Designing a minibinder against prophage minor tail protein Z

The target is prophage minor tail protein Z (GPZ) from Pseudomonadota.

Target sequence: MLVSRWENIEGLRRYASGIKRLQTEFPKVLPRIVNQVGRRARTRVVRNLTKQTGLQRQVIVRAVKNIDTAKPGKLFYSLQSRGGFIRLKYFRARETRQGVSAHPFGKRRVFPGTFIMGGQFPYRHVKKWNLDGHVYRRIGRASQRRVTQVKSDVRIPDEMVRGESRTAFEREATVTMPPRVEAVIRKLIG

Starting binder sequence: DEEIKRLEKMIEDYKRRIREKEEEIKRAVREGKIKQEIKKEKDEAILTFTLEEEEMLKERLKLFKEYEELVLNIADAIEEKRKA

Predicted complex (target, then binder):
Amino acid sequence: MLVSRWENIEGLRRYASGIKRLQTEFPKVLPRIVNQVGRRARTRVVRNLTKQTGLQRQVIVRAVKNIDTAKPGKLFYSLQSRGGFIRLKYFRARETRQGVSAHPFGKRRVFPGTFIMGGQFPYRHVKKWNLDGHVYRRIGRASQRRVTQVKSDVRIPDEMVRGESRTAFEREATVTMPPRVEAVIRKLIG
Amino acid sequence: DEEIKRLEKMIEDYKRRIREKEEEIKRAVREGKIKQEIKKEKDEAILTFTLEEEEMLKERLKLFKEYEELVLNIADAIEEKRKA
Repeated sequence: MLVSRWENIEGLRRYASGIKRLQTEFPKVLPRIVNQVGRRARTRVVRNLTKQTGLQRQVIVRAVKNIDTAKPGKLFYSLQSRGGFIRLKYFRARETRQGVSAHPFGKRRVFPGTFIMGGQFPYRHVKKWNLDGHVYRRIGRASQRRVTQVKSDVRIPDEMVRGESRTAFEREATVTMPPRVEAVIRKLIG
Repeated sequence: DEEIKRLEKMIEDYKRRIREKEEEIKRAVREGKIKQEIKKEKDEAILTFTLEEEEMLKERLKLFKEYEELVLNIADAIEEKRKA
């Protein structure tokens, strides 16, 4: 019967069309998949950095930049962060009787002998100046009225490449990517 | 009669081989190396991942082009035989 033989030819031509679509479209969509996984990795890095540092998410988002995105022929994705030690102000600093309370690395503690300009007691020595909410401590002799700005031990670049932040980046690249590429191949072949 | 039957078997054999190549590409992507690089300086860090299997994927897509031509040539040959 000739009908069944026509079905064999038609199925063969459909499969050839699927192969042709894969050849032409796969190089175009592969960079997109890399970037999708990369954006997912960035979200998880930001989330883990927020926990690791004790900083607000908006600070981390500004600090972690996507500097490389994938394009045809360039299948890589990069995140960059820059900065030195973050000033204690950004760790929800507030004055207490014993000193400024803040939570660098997400662990609240009191920093003895420190104060915020414009606050209440206990540090009336600096109350006349607008110090923009930063944390200070006196240095040298009390008669010298010298102060220095307090910084935490938190560096965003250090934290980005360690702990759960680093692990999340690695996991998204190695676990998330393969199923997405496979799904696109299946869809393009039909 | 026997010739048509042999051509149909050849088509099924090529369909099977094409599916096997499709699975090979899928497996290569799953087993492909994703290179990760960390650059760290005092006040800067960069995290990068790269899909290193680009050349292998391009090579396998080239093989699929060869199979596409073969598949189409066989289909054309069968269709021409039908017209005769």

Every structure and outcome here reflects a computer model's view of the interface, and none is a lab measurement.

1. Incorporating E22Y is predicted to leave affinity about the same. E22, on the binder's first helix, rests against target I189, and the larger tyrosine also reaches target I185 and R186. The extra contact brings no clear benefit, so the starting design remains the reference, the best design so far and the base for the next step.

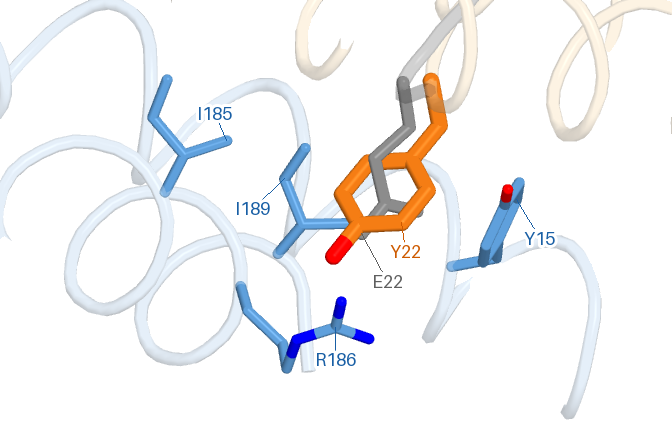
E22Y near target Y15, I185, R186 and I189, with the old side chain gray, the new one orange and target residues blue. These views use one predicted model apiece and draw its polar contacts as dashes; a bond that most other predictions lack is treated as absent in the text.

2. Provided I11W/T48D/A75W is present, the binder's hold is expected to loosen. In the reference, binder I11 and A75 touch target L12 and R13 respectively, while T48 lies against target F76 and hydrogen-bonds to S78. The variant cannot be placed reliably, so its contacts offer no explanation. The edits are dropped.

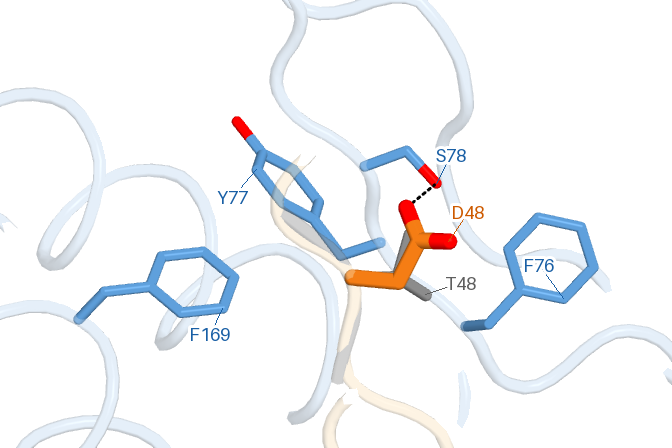
T48D with target F76, Y77, S78 and F169.

3. For the I11L/K15N/K40R variant, predicted binding is essentially unchanged. Binder positions 11 and 15 switch from target L12 to V3, while arginine at 40 preserves the lysine's salt bridge to target D158. These look like even trades, and the reference stays.

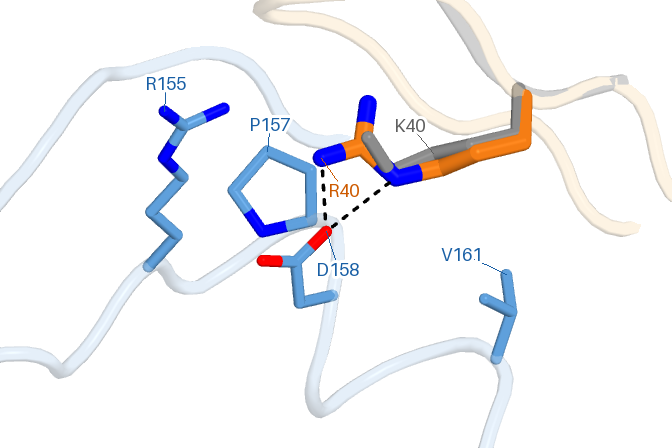
K40R with target R155, P157, D158 and V161.

4. Grafting V71W/E79Y/R82M onto the reference leaves its modelled grip much as it was. On the binder's second helix, W71 adds contact with target Y15, Y79 gives up a salt bridge to target R13, and position 82 moves from target W6 to L2 and R5. Gains and losses may cancel, and none of the edits is kept.

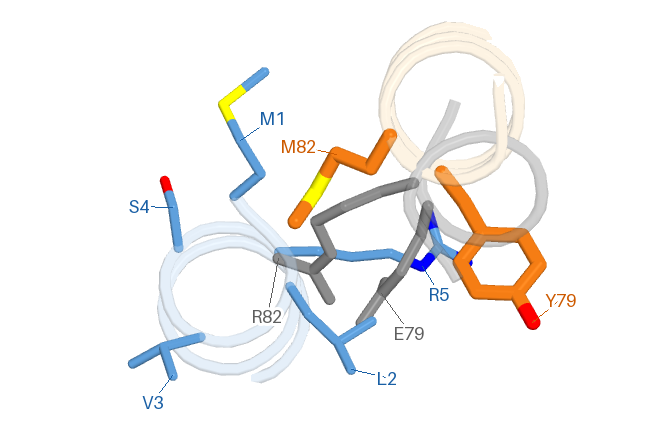
R82M and E79Y near target M1 to R5, with the old binder overlaid on the new pose.

5. The Q36V variant is predicted to bind far more strongly than the reference. On the binder's first strand, glutamine lies against target E170 and A173, whereas valine meets target F169. Valine favors strands and offers a nonpolar surface to the aromatic ring, which plausibly explains the gain, although contacts also shift elsewhere: binder K15 and I18 pick up target W6. This variant becomes the reference.

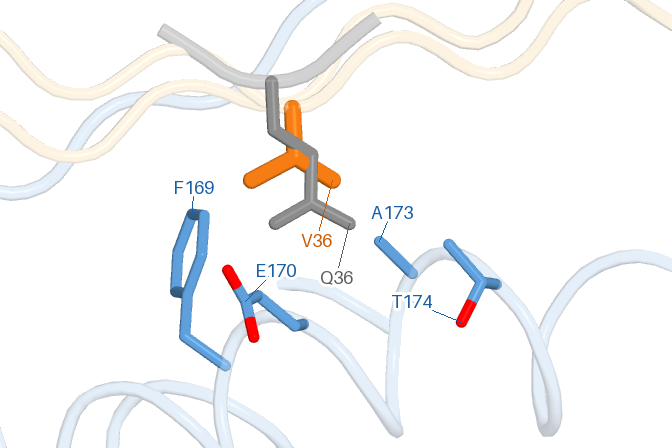
Q36V with target F169, E170, A173 and T174.

6. Incorporating K40H makes little difference to computed affinity. Histidine replaces the salt bridge to target D158 with a hydrogen bond, touches target V161 instead of P157, and avoids the lysine's like-charge encounter with target R155. Either polar partner seems to suit D158, and K40 stays.

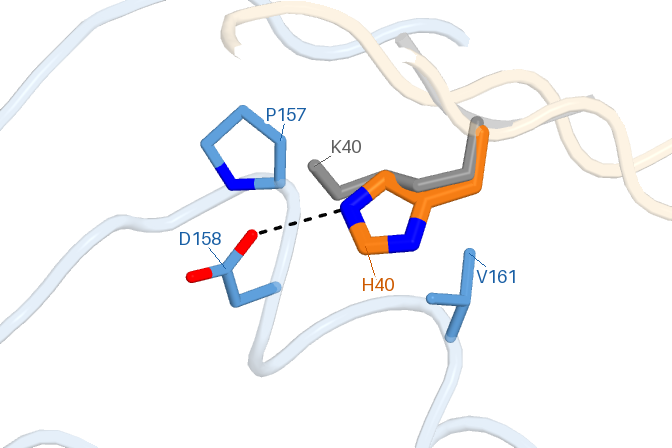
K40H with target P157, D158 and V161.

7. With Y67F present, the binder's hold is predicted to loosen. Y67, on the binder's second helix, sits against target Y15 and I19 and hydrogen-bonds to Y15. Phenylalanine keeps both neighbors but loses the bond, suggesting that the hydroxyl helps an aromatic ring at this site. The edit is set aside.

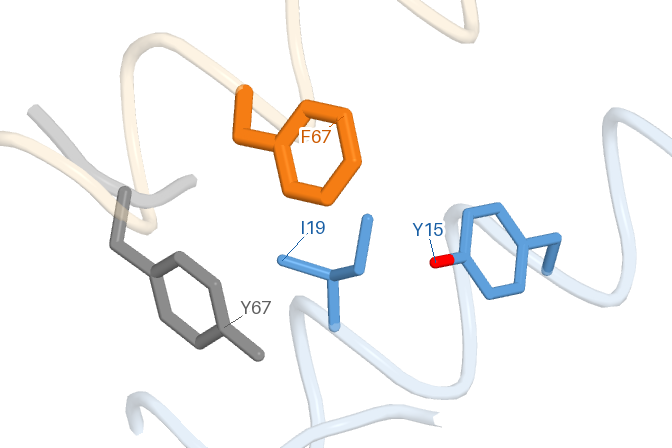
Y67F with target Y15 and I19, the old binder overlaid on the new pose.

8. For the Y67E variant, modelled binding deteriorates sharply. Glutamate finds no stable partner, losing both the hydrogen bond to target Y15 and the packing against Y15 and I19. A charged group probably suits this largely nonpolar patch poorly, and the reference is unchanged.

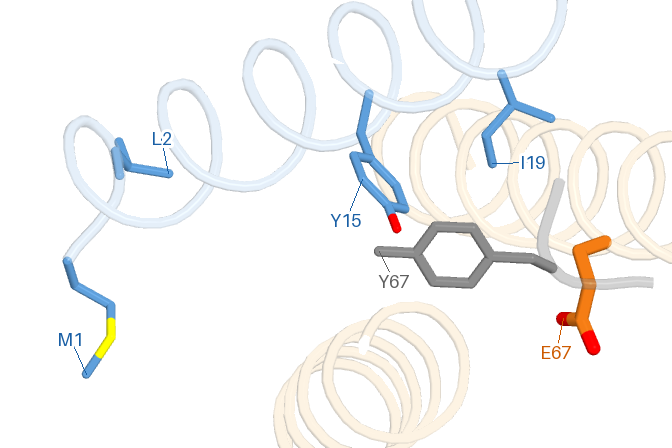
Y67E with target M1, L2, Y15 and I19.

9. Grafting D43M onto the reference loosens its predicted grip. D43 sits in the loop between the binder's strands and forms a salt bridge with target R155. Methionine keeps the backbone hydrogen bond to target G83 and adds contact with G84, but that apparently cannot make up for the lost charge pair. D43 is retained.

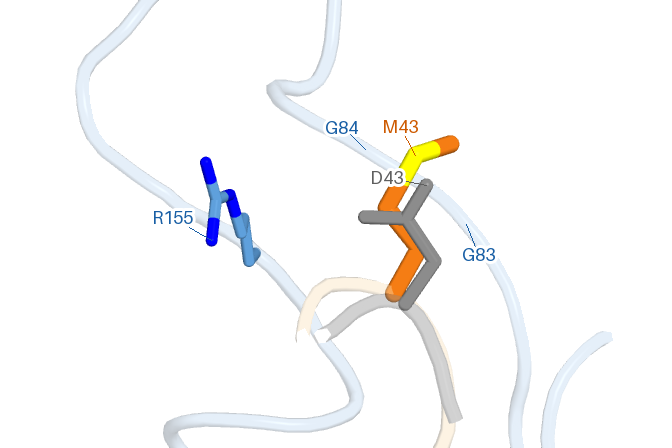
D43M with target G83, G84 and R155.

10. The A45V variant is expected to bind on par with the reference. On the binder's second strand, both residues touch target P157 and make a backbone hydrogen bond to target S81. The added bulk seems tolerated but finds no new partner, so A45 stays.

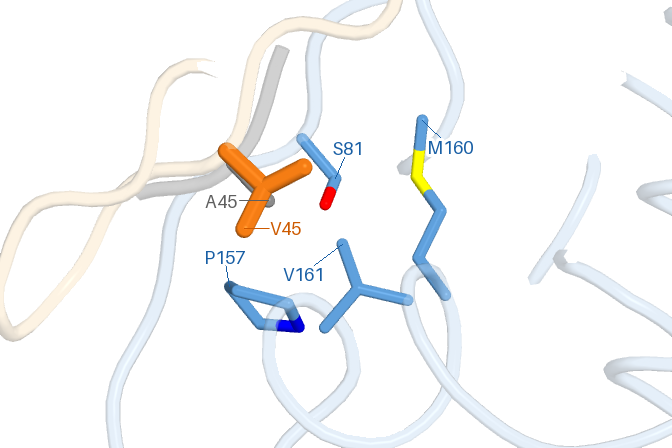
A45V with target S81, P157, M160 and V161.

11. Incorporating R30K/I38D/E68Y greatly reduces predicted affinity. Binder position 30 loses its salt bridge to target E182, and position 68 loses its hydrogen bond to target Q23 and its contact with K20. Binder D38 gains a salt bridge to target R166 but puts a charge against nonpolar V161. Any of these could contribute, and all three edits are discarded.

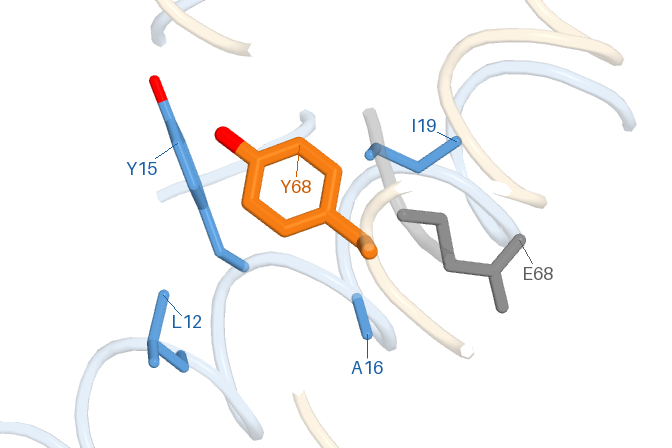
E68Y with target L12, Y15, A16 and I19, the old binder overlaid on the new pose.

12. Provided I38V/D43S/L61F is present, the binder's modelled hold weakens. V38 keeps the isoleucine's partners, S43 loses the salt bridge to target R155, and F61 stays on target F26 and P27 but leaves Q23. The missing charge pair echoes step 9, though it cannot be singled out here. The reference stands.

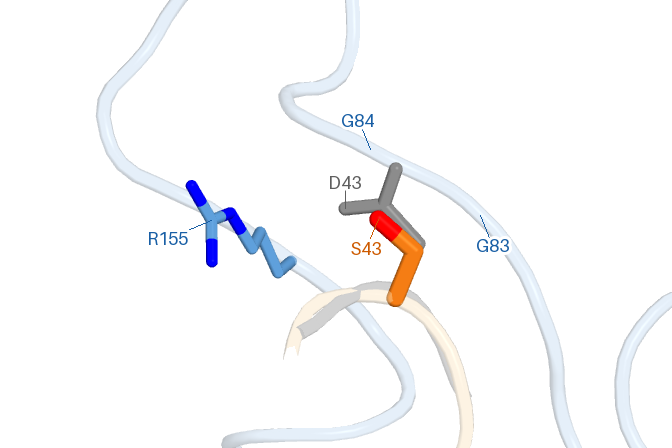
D43S with target G83, G84 and R155.

13. For the I46W/F49Y/L61F variant, binding is predicted to deteriorate. Binder W46 loses contact with target I67, and F61 again loses target Q23. Binder F49 occupies a mostly hydrophobic pocket that includes target V34, V37, Y77, F169 and M177; tyrosine adds hydrogen bonds to the backbone of target V34 and G38 but no longer touches V37. Burying a hydroxyl may cost more than it returns, though the other edits could equally be responsible. None is kept.

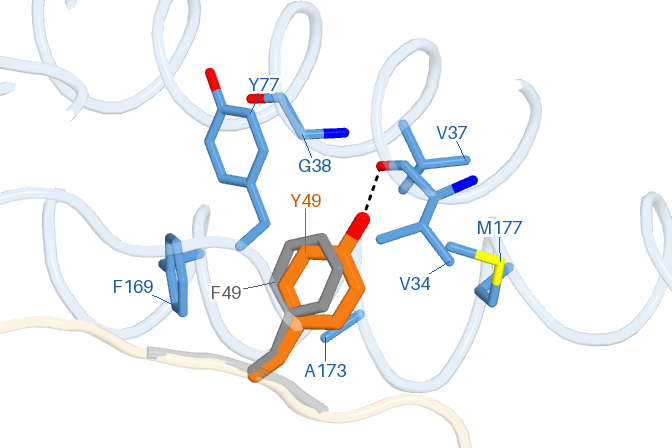
F49Y with target V34, V37, G38, Y77, F169, A173 and M177.

14. Grafting G32M/Y67L/I74L onto the reference improves its computed grip. Binder L67 gives up target Y15 to lie against I19 and I189, while binder E22 now hydrogen-bonds to Y15. L74 adds target L12 to its contact with W6, and M32 grazes target L30 and V181 where glycine had no lasting partner. Broader hydrophobic contact and a replacement bond to Y15 may explain the contrast with Y67F, but no single edit can take the credit. All three enter the reference.

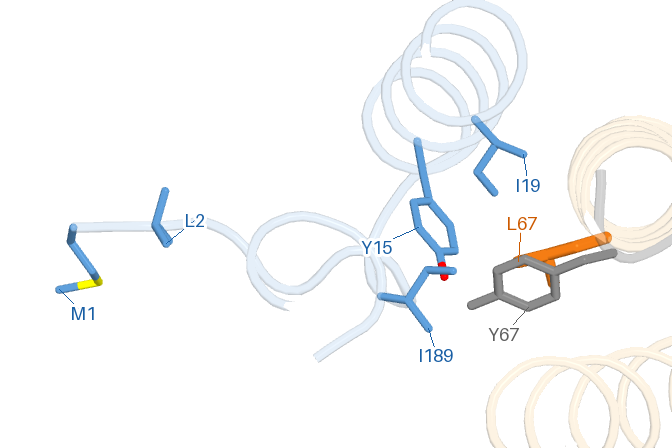
Y67L with target M1, L2, Y15, I19 and I189.

15. The E44K variant is predicted to bind about as well as the reference. Lysine still lies against target Q80 and R82, but it loses the hydrogen bond to the first and faces the second with a like charge instead of a salt bridge. The contacts do not explain why this costs so little. E44 stays.

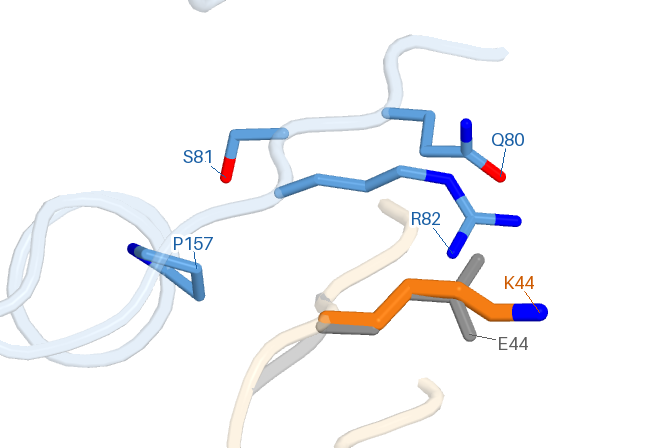
E44K with target Q80, S81, R82 and P157.

16. Incorporating L61K/L67I/R82T is expected to reduce affinity. Binder K61 loses the leucine's contacts with target Q23, F26 and P27, binder I67 keeps target I19 but not I189, and T82 lets go of target I9. Thinner packing along the second helix is the likely cause, and the edits are dropped.

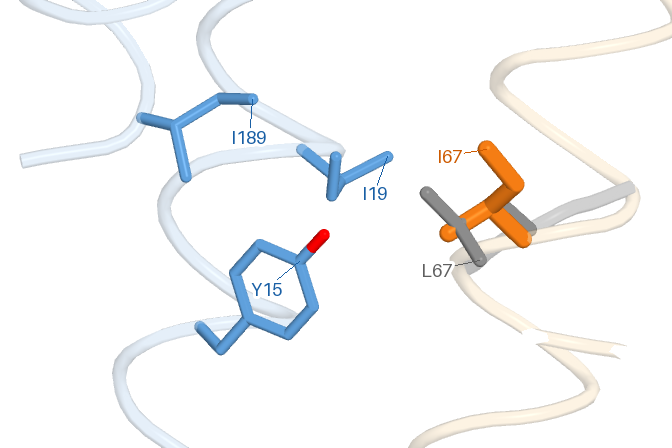
L67I with target Y15, I19 and I189.

17. With K26E/I78L/R82L present, the binder's predicted hold stays about level. Binder position 26 moves from target I189 and G190 to M1 and L2, exchanging one hydrogen bond to the target backbone for another. L78 maintains contact with target I9, while L82 only brushes it. The reference is unchanged.

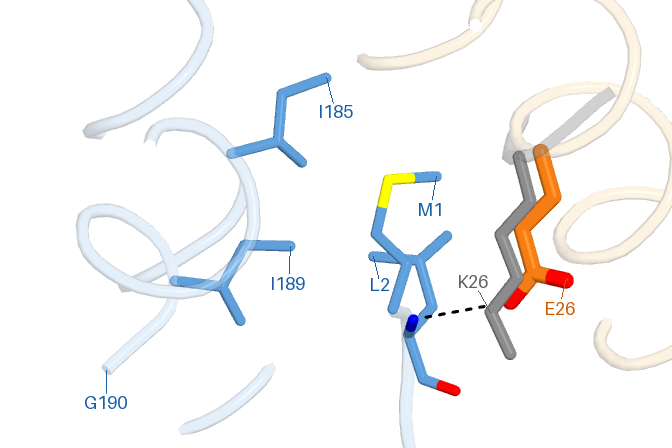
K26E with target M1, L2, I185, I189 and G190.

The best design overall is the one from step 14, which carries G32M/Q36V/Y67L/I74L. It ranks far above the start, and its interface is predicted with confidence.

Final binder sequence: DEEIKRLEKMIEDYKRRIREKEEEIKRAVREMKIKVEIKKEKDEAILTFTLEEEEMLKERLKLFKELEELVLNLADAIEEKRKA

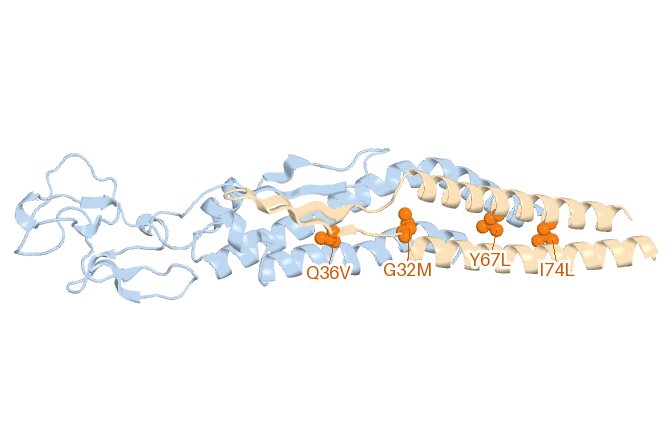
The final complex, with the target pale blue, the binder pale orange and side chains that differ from the start as orange spheres.

The predictions favor a binder whose second strand pairs with the target backbone at Y77, L79 and S81, with nonpolar side chains gathered around target F169. Valine at binder position 36 is the clearest single gain, and it shares that ring with binder L47 and F49. In the loop between the strands, the predictions prefer aspartate at 43, opposite target R155.

Along the binder's second helix, they favor leucine at 61 against target F26 and P27, and leucines at 67 and 74 together with M32 in the loop after the first helix, although this evidence comes from combined edits. Binder positions 22, 40, 44 and 45 tolerate the substitutions tried without improving.

The changes to avoid are a negative charge at 67, removing the Y67 hydroxyl with nothing to compensate, and losing the charge pair at 43. More tentatively, the predictions also disfavor charges at binder positions 38 and 61 and a bulkier aromatic residue at 61.